# Changing a minibinder against a hemerythrin-like protein

The target is a hemerythrin-like domain-containing protein from Burkholderiales.

Target sequence: MTHIPKWSPSLSVHNAVLDEQHIMLIEIVNELLGTLRETPWHPEHAVNLLEEILGLSRRHDALEEQLLDSHNCPTLEQHRAIHRRVEGELQQWLARTQEGLFDKVGLARYLEHFMGHHLAETDMPVKGYLHG

Starting binder sequence: SEGELRRLAKKYLNPEERKRFMAHYKDFREALRMYRAYKILGYPEPAERERQAVKEALEAMRKIVGDRAEFEPAFREVEEVLEEV

The two are predicted to dock like this:
């Protein structure tokens, strides 16, 4: 049993690059959740994983926005606003982790919400505009 | 095993070697994640490109490590996974 959804074809947005990025993101998030349980605690490793998540999320969101724009998605600007908010949240967690992270439970809850919300509430409603 | 490479670099490499190694380690990790993802999706052409990128990053890391035997089991384990079909 995982803390976030395991990839399955039901999560596909029918775009190979976006689907690949979702699989990678799930993998990295699960790896970070695992490091939060390590003894001794390794903040350097968690920082590296958060940096991976932020970088991949930025590339993924940029591609999504490009596709939504090219396909004239009517909710494009709402989608962009969600991406900017999530980017800011990830940056805040990265900074807190670099400073010594005292709220491991909060980060774990955030990561589970981040993955679930991204897949179910951000990408799936617009998947008709994401086809590649 | 790929996490073991990071651990060994911290233990055995001087700071300048470790910095160069870790840059290639990041490339290695990203390519390996992409390789696995394309295999799950069933896209053999992109998967093969990423497999080659993994091999190139491993070669760069081997160059930095040189003759340090402590790394050899970890390198071989990853290389064996790449040779599975």
């Amino acid at each position: 049993m995982t803390h976030i959804p395991k990839w399955s074809p039901s999560l596909s947005v029918h775009n190979a690059v976006l689907d690949e990025q979702h699989i990678m993101l799930i993998e990295i998030v699960n790896e970070l959740l695992g490091t939060l349980r390590e003894t001794p605690w390794h903040p350097e490793h968690a920082v590296n994983l958060l940096e991976e998540i932020l970088g991949l999320s930025r590339r993924h969101d940029a591609l999504e926005e490009q596709l939504l724009d090219s396909h004239n998605c009517p909710t494009l600007e709402q989608h962009r606003a969600i991406h900017r908010r999530v980017e800011g949240e990830l940056q805040q967690w990265l900074a807190r982790t670099q400073e010594g992270l005292f709220d491991k439970v909060g980060l774990a809850r955030y990561l589970e919400h981040f993955m679930g919300h991204h897949l179910a509430e951000t990408d799936m409603p617009v998947k008709g505009y994401l086809h590649g | 095993s790929e996490g073991e490479l990071r651990r060994l670099a911290k233990k055995y490499l001087n700071p300048e070697e470790r910095k160069r190694f870790m840059a290639h380690y990041k490339d290695f990790r990203e390519a390996l994640r992409m390789y696995r993802a394309y295999k799950i999706l069933g896209y053999p052409e992109p998967a093969e490109r990423e497999r080659q990128a993994v091999k190139e990053a491993l070669e760069a890391m081997r160059k930095i490590v040189g003759d340090r035997a402590e790394f050899e089991p970890a390198f071989r384990e990853v290389e064996e996974v790449l040779e599975e079909v």

Every structure and outcome here is computed, and none comes from a binding measurement.

## Ala23 to Lys

For Ala23 to Lys, the prediction is that binding stays about level. This position in the binder's second helix makes no steady contact with the target as either residue, so the added positive charge appears to find no partner. The starting design remains the baseline, the best design so far, on which each mutant is built.

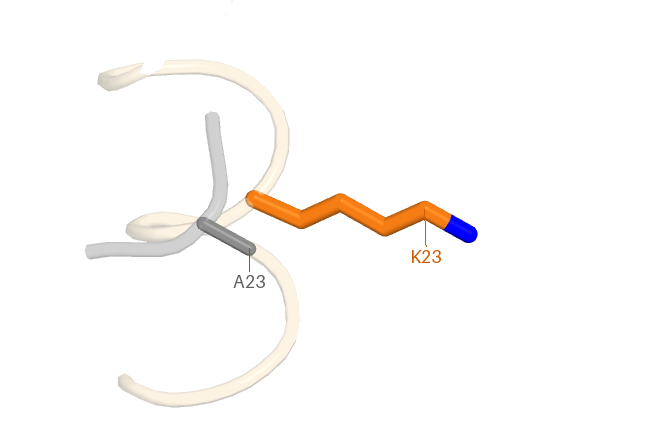
Ala23 to Lys, with the old side chain in gray and the new in orange; target residues, blue in these close-ups, are too distant to appear. Only one of the repeated predictions is pictured each time, with dashes for its possible hydrogen bonds; the discussion ignores those that don't recur across predictions.

## Glu30 to Ala

With Glu30 to Ala, the predicted affinity for the target falls sharply. Glu30, in the second helix, forms a salt bridge with target Arg59. Alanine has neither the charge nor the reach for this pairing, and the mutant cannot be placed reliably on the target. The bridge is probably an important anchor, and Glu30 stays.

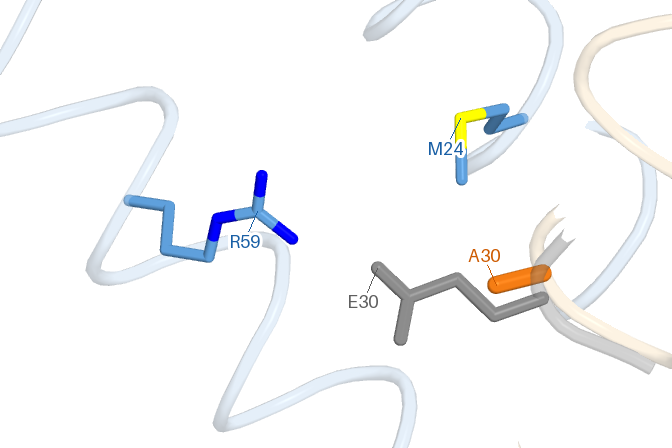
Glu30 to Ala, beside target Met24 and Arg59.

## Arg6 to Tyr

Relative to the baseline, Arg6 to Tyr leaves modelled binding essentially unchanged. The arginine, in the binder's first helix, rests against target His45. Tyrosine instead lies against target Glu44 and hydrogen-bonds to it. One interaction seems to replace another of similar worth, and the change is not kept.

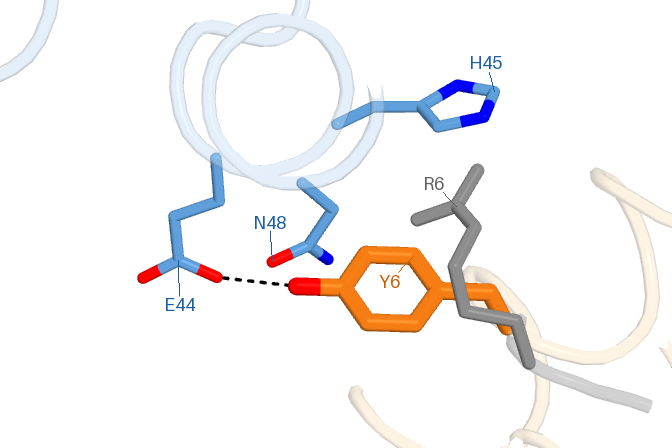
Arg6 to Tyr, with target Glu44, His45 and Asn48.

## Leu41 to Ile

The computed verdict on Leu41 to Ile is a severely impaired binder. Near the end of the second helix, Leu41 fits against target Trp7, Asp19, Glu20 and Ile23. With isoleucine, no dependable arrangement of the complex emerges. The two residues are equal in size, but isoleucine branches closer to the backbone, which suggests that shape matters here as well as hydrophobicity. Leucine is retained.

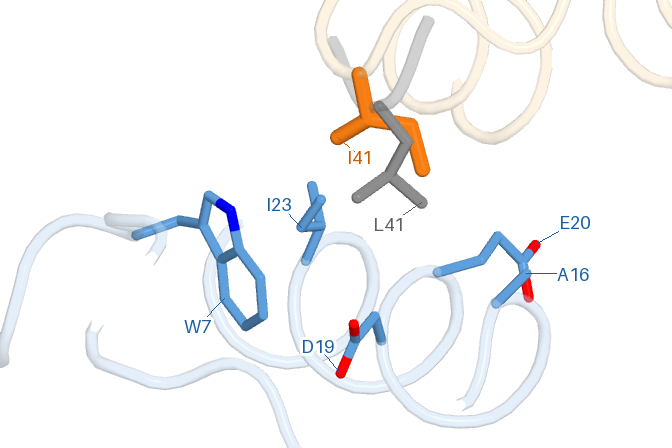
Leu41 to Ile, drawn on the baseline pose with target Trp7, Asp19, Glu20 and Ile23.

## Glu30 to Arg and Tyr38 to Phe

There is reason to expect that Glu30 to Arg, together with Tyr38 to Phe, makes binding much weaker. In the baseline, these second-helix residues pair with target Arg59 and lie against target Glu20, respectively. The mutant has no trustworthy bound position. Placing a positive charge opposite Arg59 is a plausible cause, although the effect of removing the tyrosine hydroxyl cannot be separated from it. Both changes are dropped.

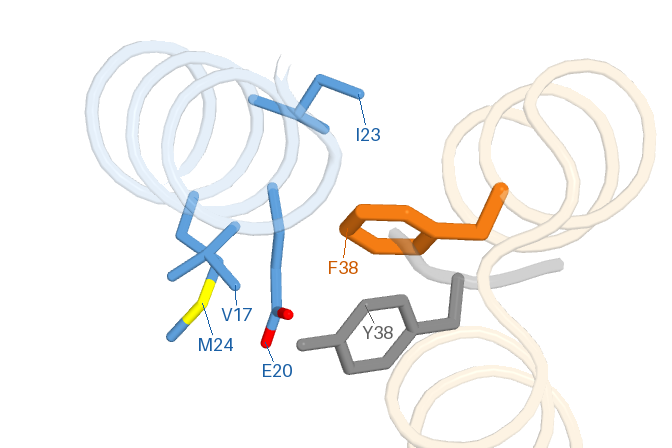
The Tyr38 to Phe change, with target Val17, Glu20, Ile23 and Met24.

## Leu41 to Tyr

The call for Leu41 to Tyr is that predicted binding goes far down. The binder's placement becomes uncertain, leaving no clear counterpart to leucine's contacts around target Trp7 and Ile23. A large, flat ring may be too bulky for this site. Taken with the isoleucine result, this points to a close steric fit for Leu41, which stays.

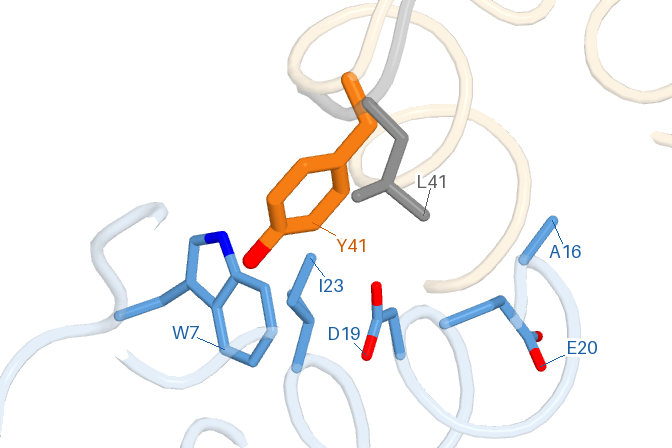
Leu41 to Tyr, drawn on the baseline pose among target Trp7, Ala16, Asp19, Glu20 and Ile23.

## Tyr38 to Asn

With Tyr38 to Asn, the modelled affinity rises markedly. Tyrosine simply leans against target Glu20, whereas asparagine makes a hydrogen bond to it. Binder Met34, one helical turn away, also gains contact with Glu20. A small amide likely suits this acidic residue better than an aromatic ring does, offering a well-placed donor while leaving room for its neighbor. This mutant becomes the baseline.

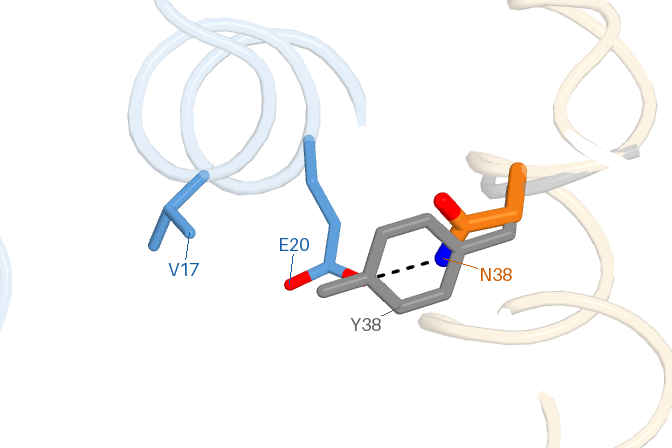
Tyr38 to Asn, next to target Val17 and Glu20.

## Arg36 to Val

Against the new baseline, Arg36 to Val causes predicted binding to deteriorate badly. Arg36 extends from the second helix to form a salt bridge with target Glu27. Valine is short and uncharged, and the mutant finds no convincing position on the target. Loss of the charge pair is the likely reason, so the arginine is kept.

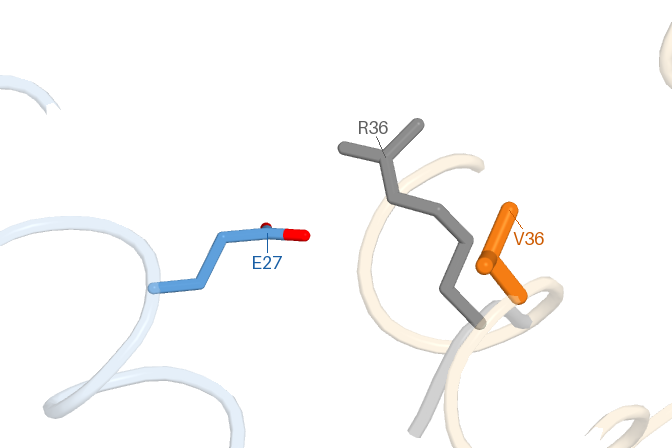
Arg36 to Val, drawn on the baseline pose with target Glu27.

## Arg36 to Ile

The Arg36 to Ile mutant is also judged by computation to be a greatly impaired binder. Like valine, isoleucine cannot replace the salt bridge to target Glu27, and the complex is again poorly defined. Extra hydrophobic bulk seems no substitute for charge. Both replacements also branch near the backbone, which helices tend to disfavor, so that may contribute. Arg36 remains.

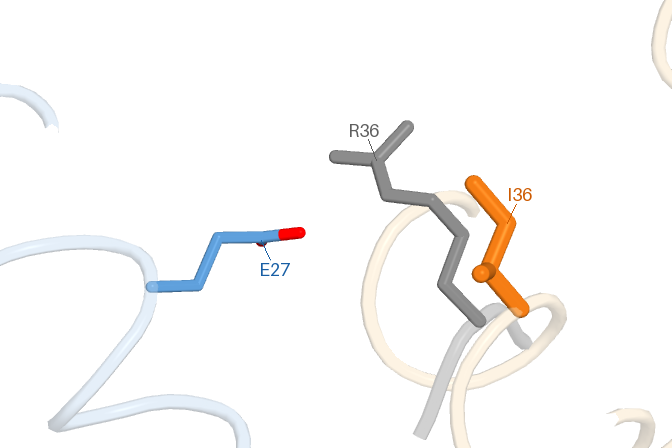
Arg36 to Ile, drawn on the baseline pose opposite target Glu27.

## Lys10 to Arg

Lys10 to Arg can be expected to make binding neither appreciably stronger nor weaker. Either residue reaches from the first helix to form a salt bridge with target Glu44. Binder Arg6 gains a hydrogen bond to target His45 in the mutant, without evident benefit. The two long, basic side chains appear interchangeable here, and the baseline keeps lysine.

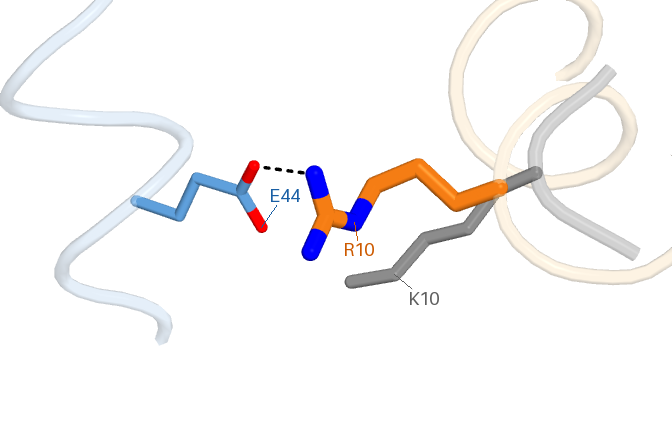
Lys10 to Arg, facing target Glu44.

## Glu30 to Pro and Asn38 to Pro

For Glu30 to Pro combined with Asn38 to Pro, the forecast is that binding drops steeply. The changes remove the side chains that form the salt bridge to target Arg59 and the hydrogen bond to target Glu20, and no reliable complex results. Proline also lacks the backbone NH needed for helical hydrogen bonding, so the second helix may be distorted. These effects cannot be disentangled, and neither change is kept.

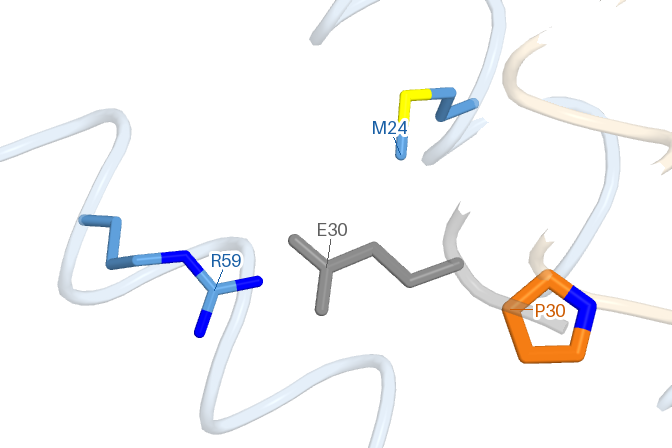
The Glu30 to Pro change, near target Met24 and Arg59.

## Glu30 to Asp

With Glu30 to Asp, the computed affinity falls a long way. Aspartate keeps the negative charge but is one methylene shorter, and the binder no longer settles into a clear position. The salt bridge to target Arg59 probably depends on glutamate's reach as well as its charge. Glutamate is retained.

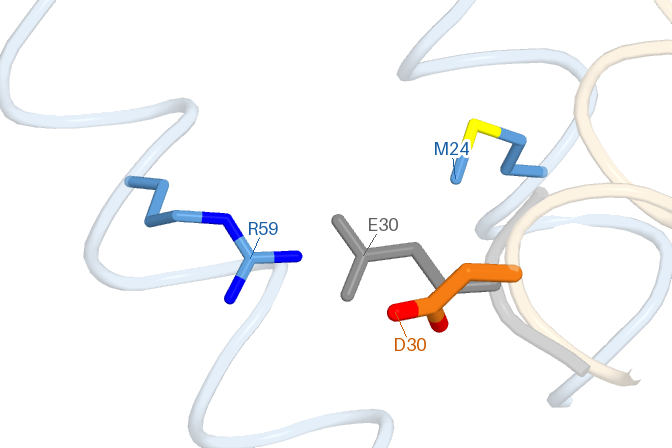
Glu30 to Asp, with target Met24 and Arg59.

## Glu30 to Leu

Relative to the baseline, Glu30 to Leu makes modelled binding deteriorate substantially. Leucine cannot pair with target Arg59 and instead sits against target Gly55 and Leu56, with the whole binder shifted. In this position, binder Arg6 forms a salt bridge with target Glu51, binder Lys26 touches the same residue, and binder Arg29 touches target Asn48.

However, binder Arg29 and Arg33 lose their bridges to target Glu31 and Glu27, respectively, and binder Met34 leaves target Glu20. The new contacts apparently do not repay these losses. Glu30 seems to hold the helix in register, and it stays.

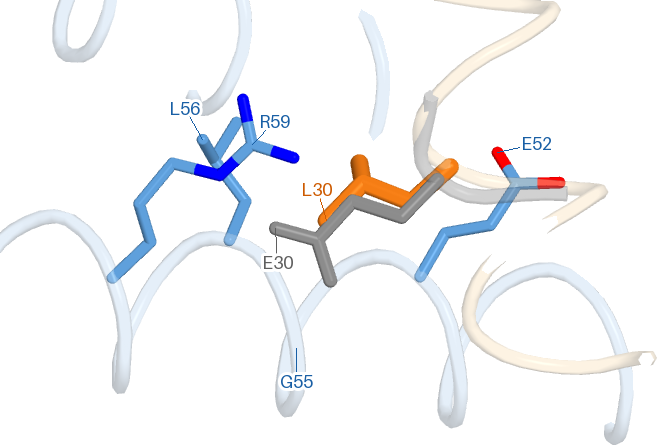
Glu30 to Leu, with the baseline laid onto the mutant's pose beside target Glu52, Gly55, Leu56 and Arg59.

## Glu45 to Ile and Glu48 to Arg

The predicted verdict on Glu45 to Ile with Glu48 to Arg is a much poorer binder. Both glutamates lie in the binder's third helix and make no steady contact with the target, yet the mutant cannot be positioned with confidence. The contacts do not explain this result, though an effect on the binder's own fold is possible. The pair is discarded.

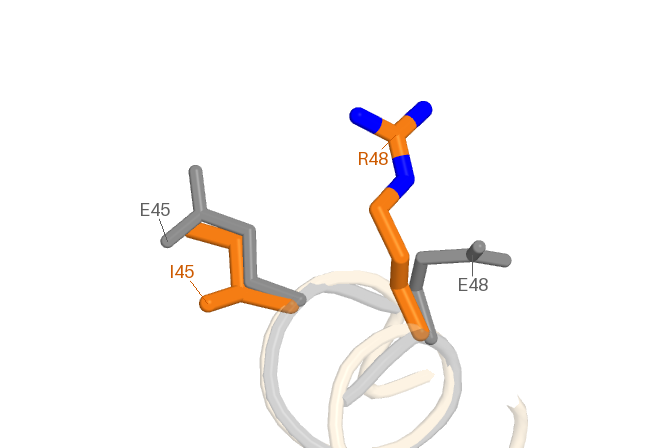
Glu45 to Ile and Glu48 to Arg, drawn on the baseline pose with no target residue near enough to show.

## Tyr43 to Arg

There is reason to expect that Tyr43 to Arg makes binding stronger. This residue lies in the loop after the second helix and touches target Ala16 both before and after the change, so the contacts alone do not account for the gain. One possibility is that a positive charge suits the acidic surroundings of target Asp19 and Glu20. The mutant becomes the baseline.

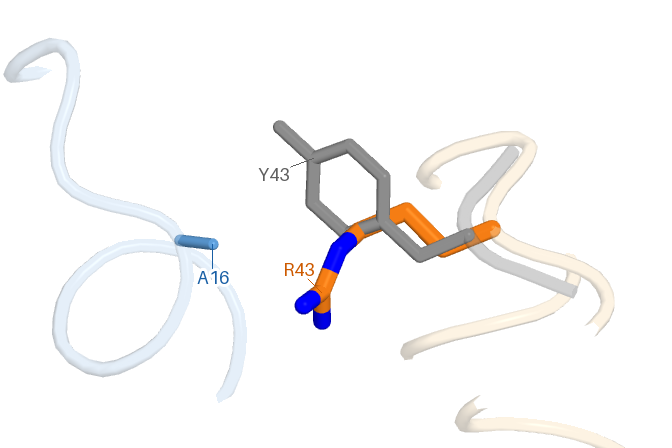
Tyr43 to Arg, against target Ala16.

## Gly3 to Tyr and Met22 to Tyr

For Gly3 to Tyr together with Met22 to Tyr, the call is that predicted binding goes up. Gly3, early in the first helix, has no steady target contact, whereas Tyr3 lies against target His45 and hydrogen-bonds to its backbone. Position 22, in the second helix, makes no lasting contact as either residue. The added interaction is a plausible source of the gain, but neither change is tested alone. Both enter the baseline.

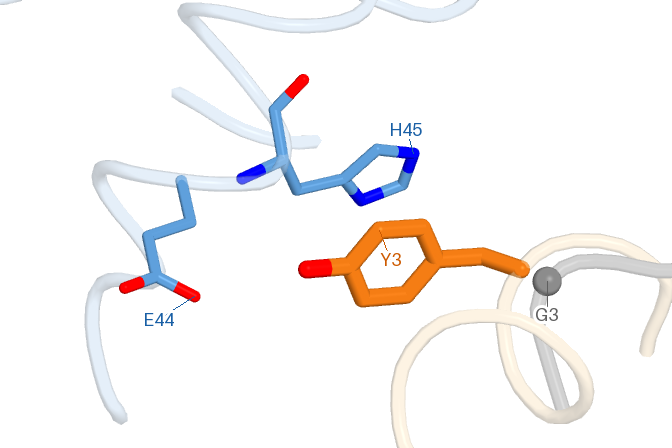
The Gly3 to Tyr change, with target Glu44 and His45.

## Met34 to Leu and Asn38 to Pro

With Met34 to Leu and Asn38 to Pro, the expected affinity falls heavily. Binder Met34 touches target Glu20 and Met24, but leucine keeps only the Met24 contact. Pro38 rests against Glu20 without asparagine's hydrogen bond and may strain the helix. Binder Arg43 gains a salt bridge to Glu20, which evidently does not compensate. Either change could contribute to the loss, and both are set aside.

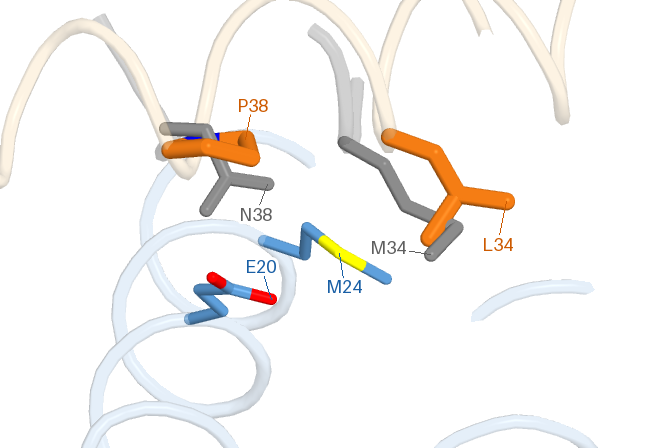
Met34 to Leu and Asn38 to Pro, with target Glu20 and Met24.

## Asn38 to Pro and Ala69 to Pro

Compared with the baseline, Asn38 to Pro plus Ala69 to Pro makes computed binding far worse. Pro38 again touches target Glu20 without a hydrogen bond, while binder Arg43 bridges to it. Binder Met34 loses its contact with Glu20, and binder Ile40 loses its contact with target Trp7. Position 69, in the fourth helix, has no steady target contact either way, although proline there could disturb the fold.

All three mutants containing Pro38 fare badly, which casts suspicion on it, but each carries another change. The baseline stands.

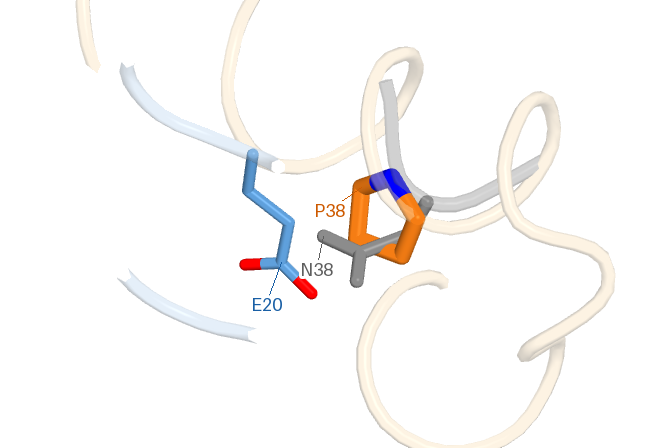
The Asn38 to Pro change, beside target Glu20.

## What the target asks of a binder

The best design carries Gly3 to Tyr, Met22 to Tyr, Tyr38 to Asn and Tyr43 to Arg. It is predicted to bind far better than the starting design, and its interface is modelled with confidence.

Final binder sequence: SEYELRRLAKKYLNPEERKRFYAHYKDFREALRMYRANKILGRPEPAERERQAVKEALEAMRKIVGDRAEFEPAFREVEEVLEEV

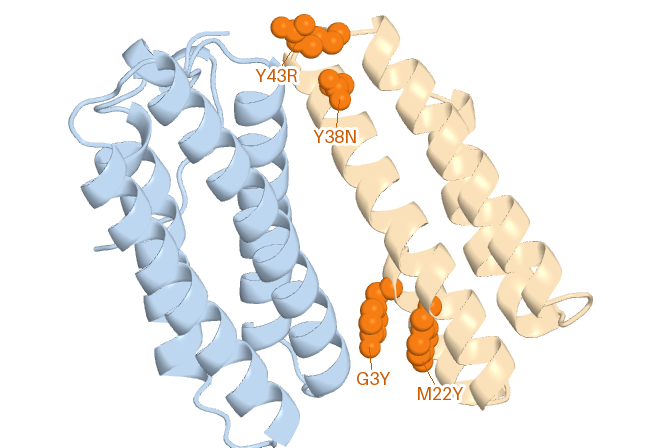
The final complex, with the target in pale blue, the binder in pale orange and the side chains that differ from the start as orange spheres.

The predictions favor a binder whose second helix matches the target's charges. Binder Arg29, Arg33 and Arg36 engage the acidic patch of target Glu27, Glu31 and Glu52, while position 30 needs glutamate, apparently for both its length and its charge, to meet target Arg59.

Farther along that helix, binder Ala37, Ile40 and Leu41 cover target Ile23, with the latter two also reaching Trp7. Leucine is the preferred shape at 41. Target Glu20 is best served by a small hydrogen-bond donor, Asn38, with binder Met34 alongside. Arginine is favored over tyrosine at binder position 43. In the first helix, lysine or arginine at 10 pairs with target Glu44, and Tyr3, adopted together with Tyr22, adds contact with target His45.

The same predictions argue against shortening or neutralizing binder Glu30, replacing Arg36 with a branched hydrophobic residue, or substituting isoleucine or tyrosine for Leu41. They also counsel caution with prolines in the helices and with changing binder Glu45 and Glu48 together, even though neither makes steady contact with the target.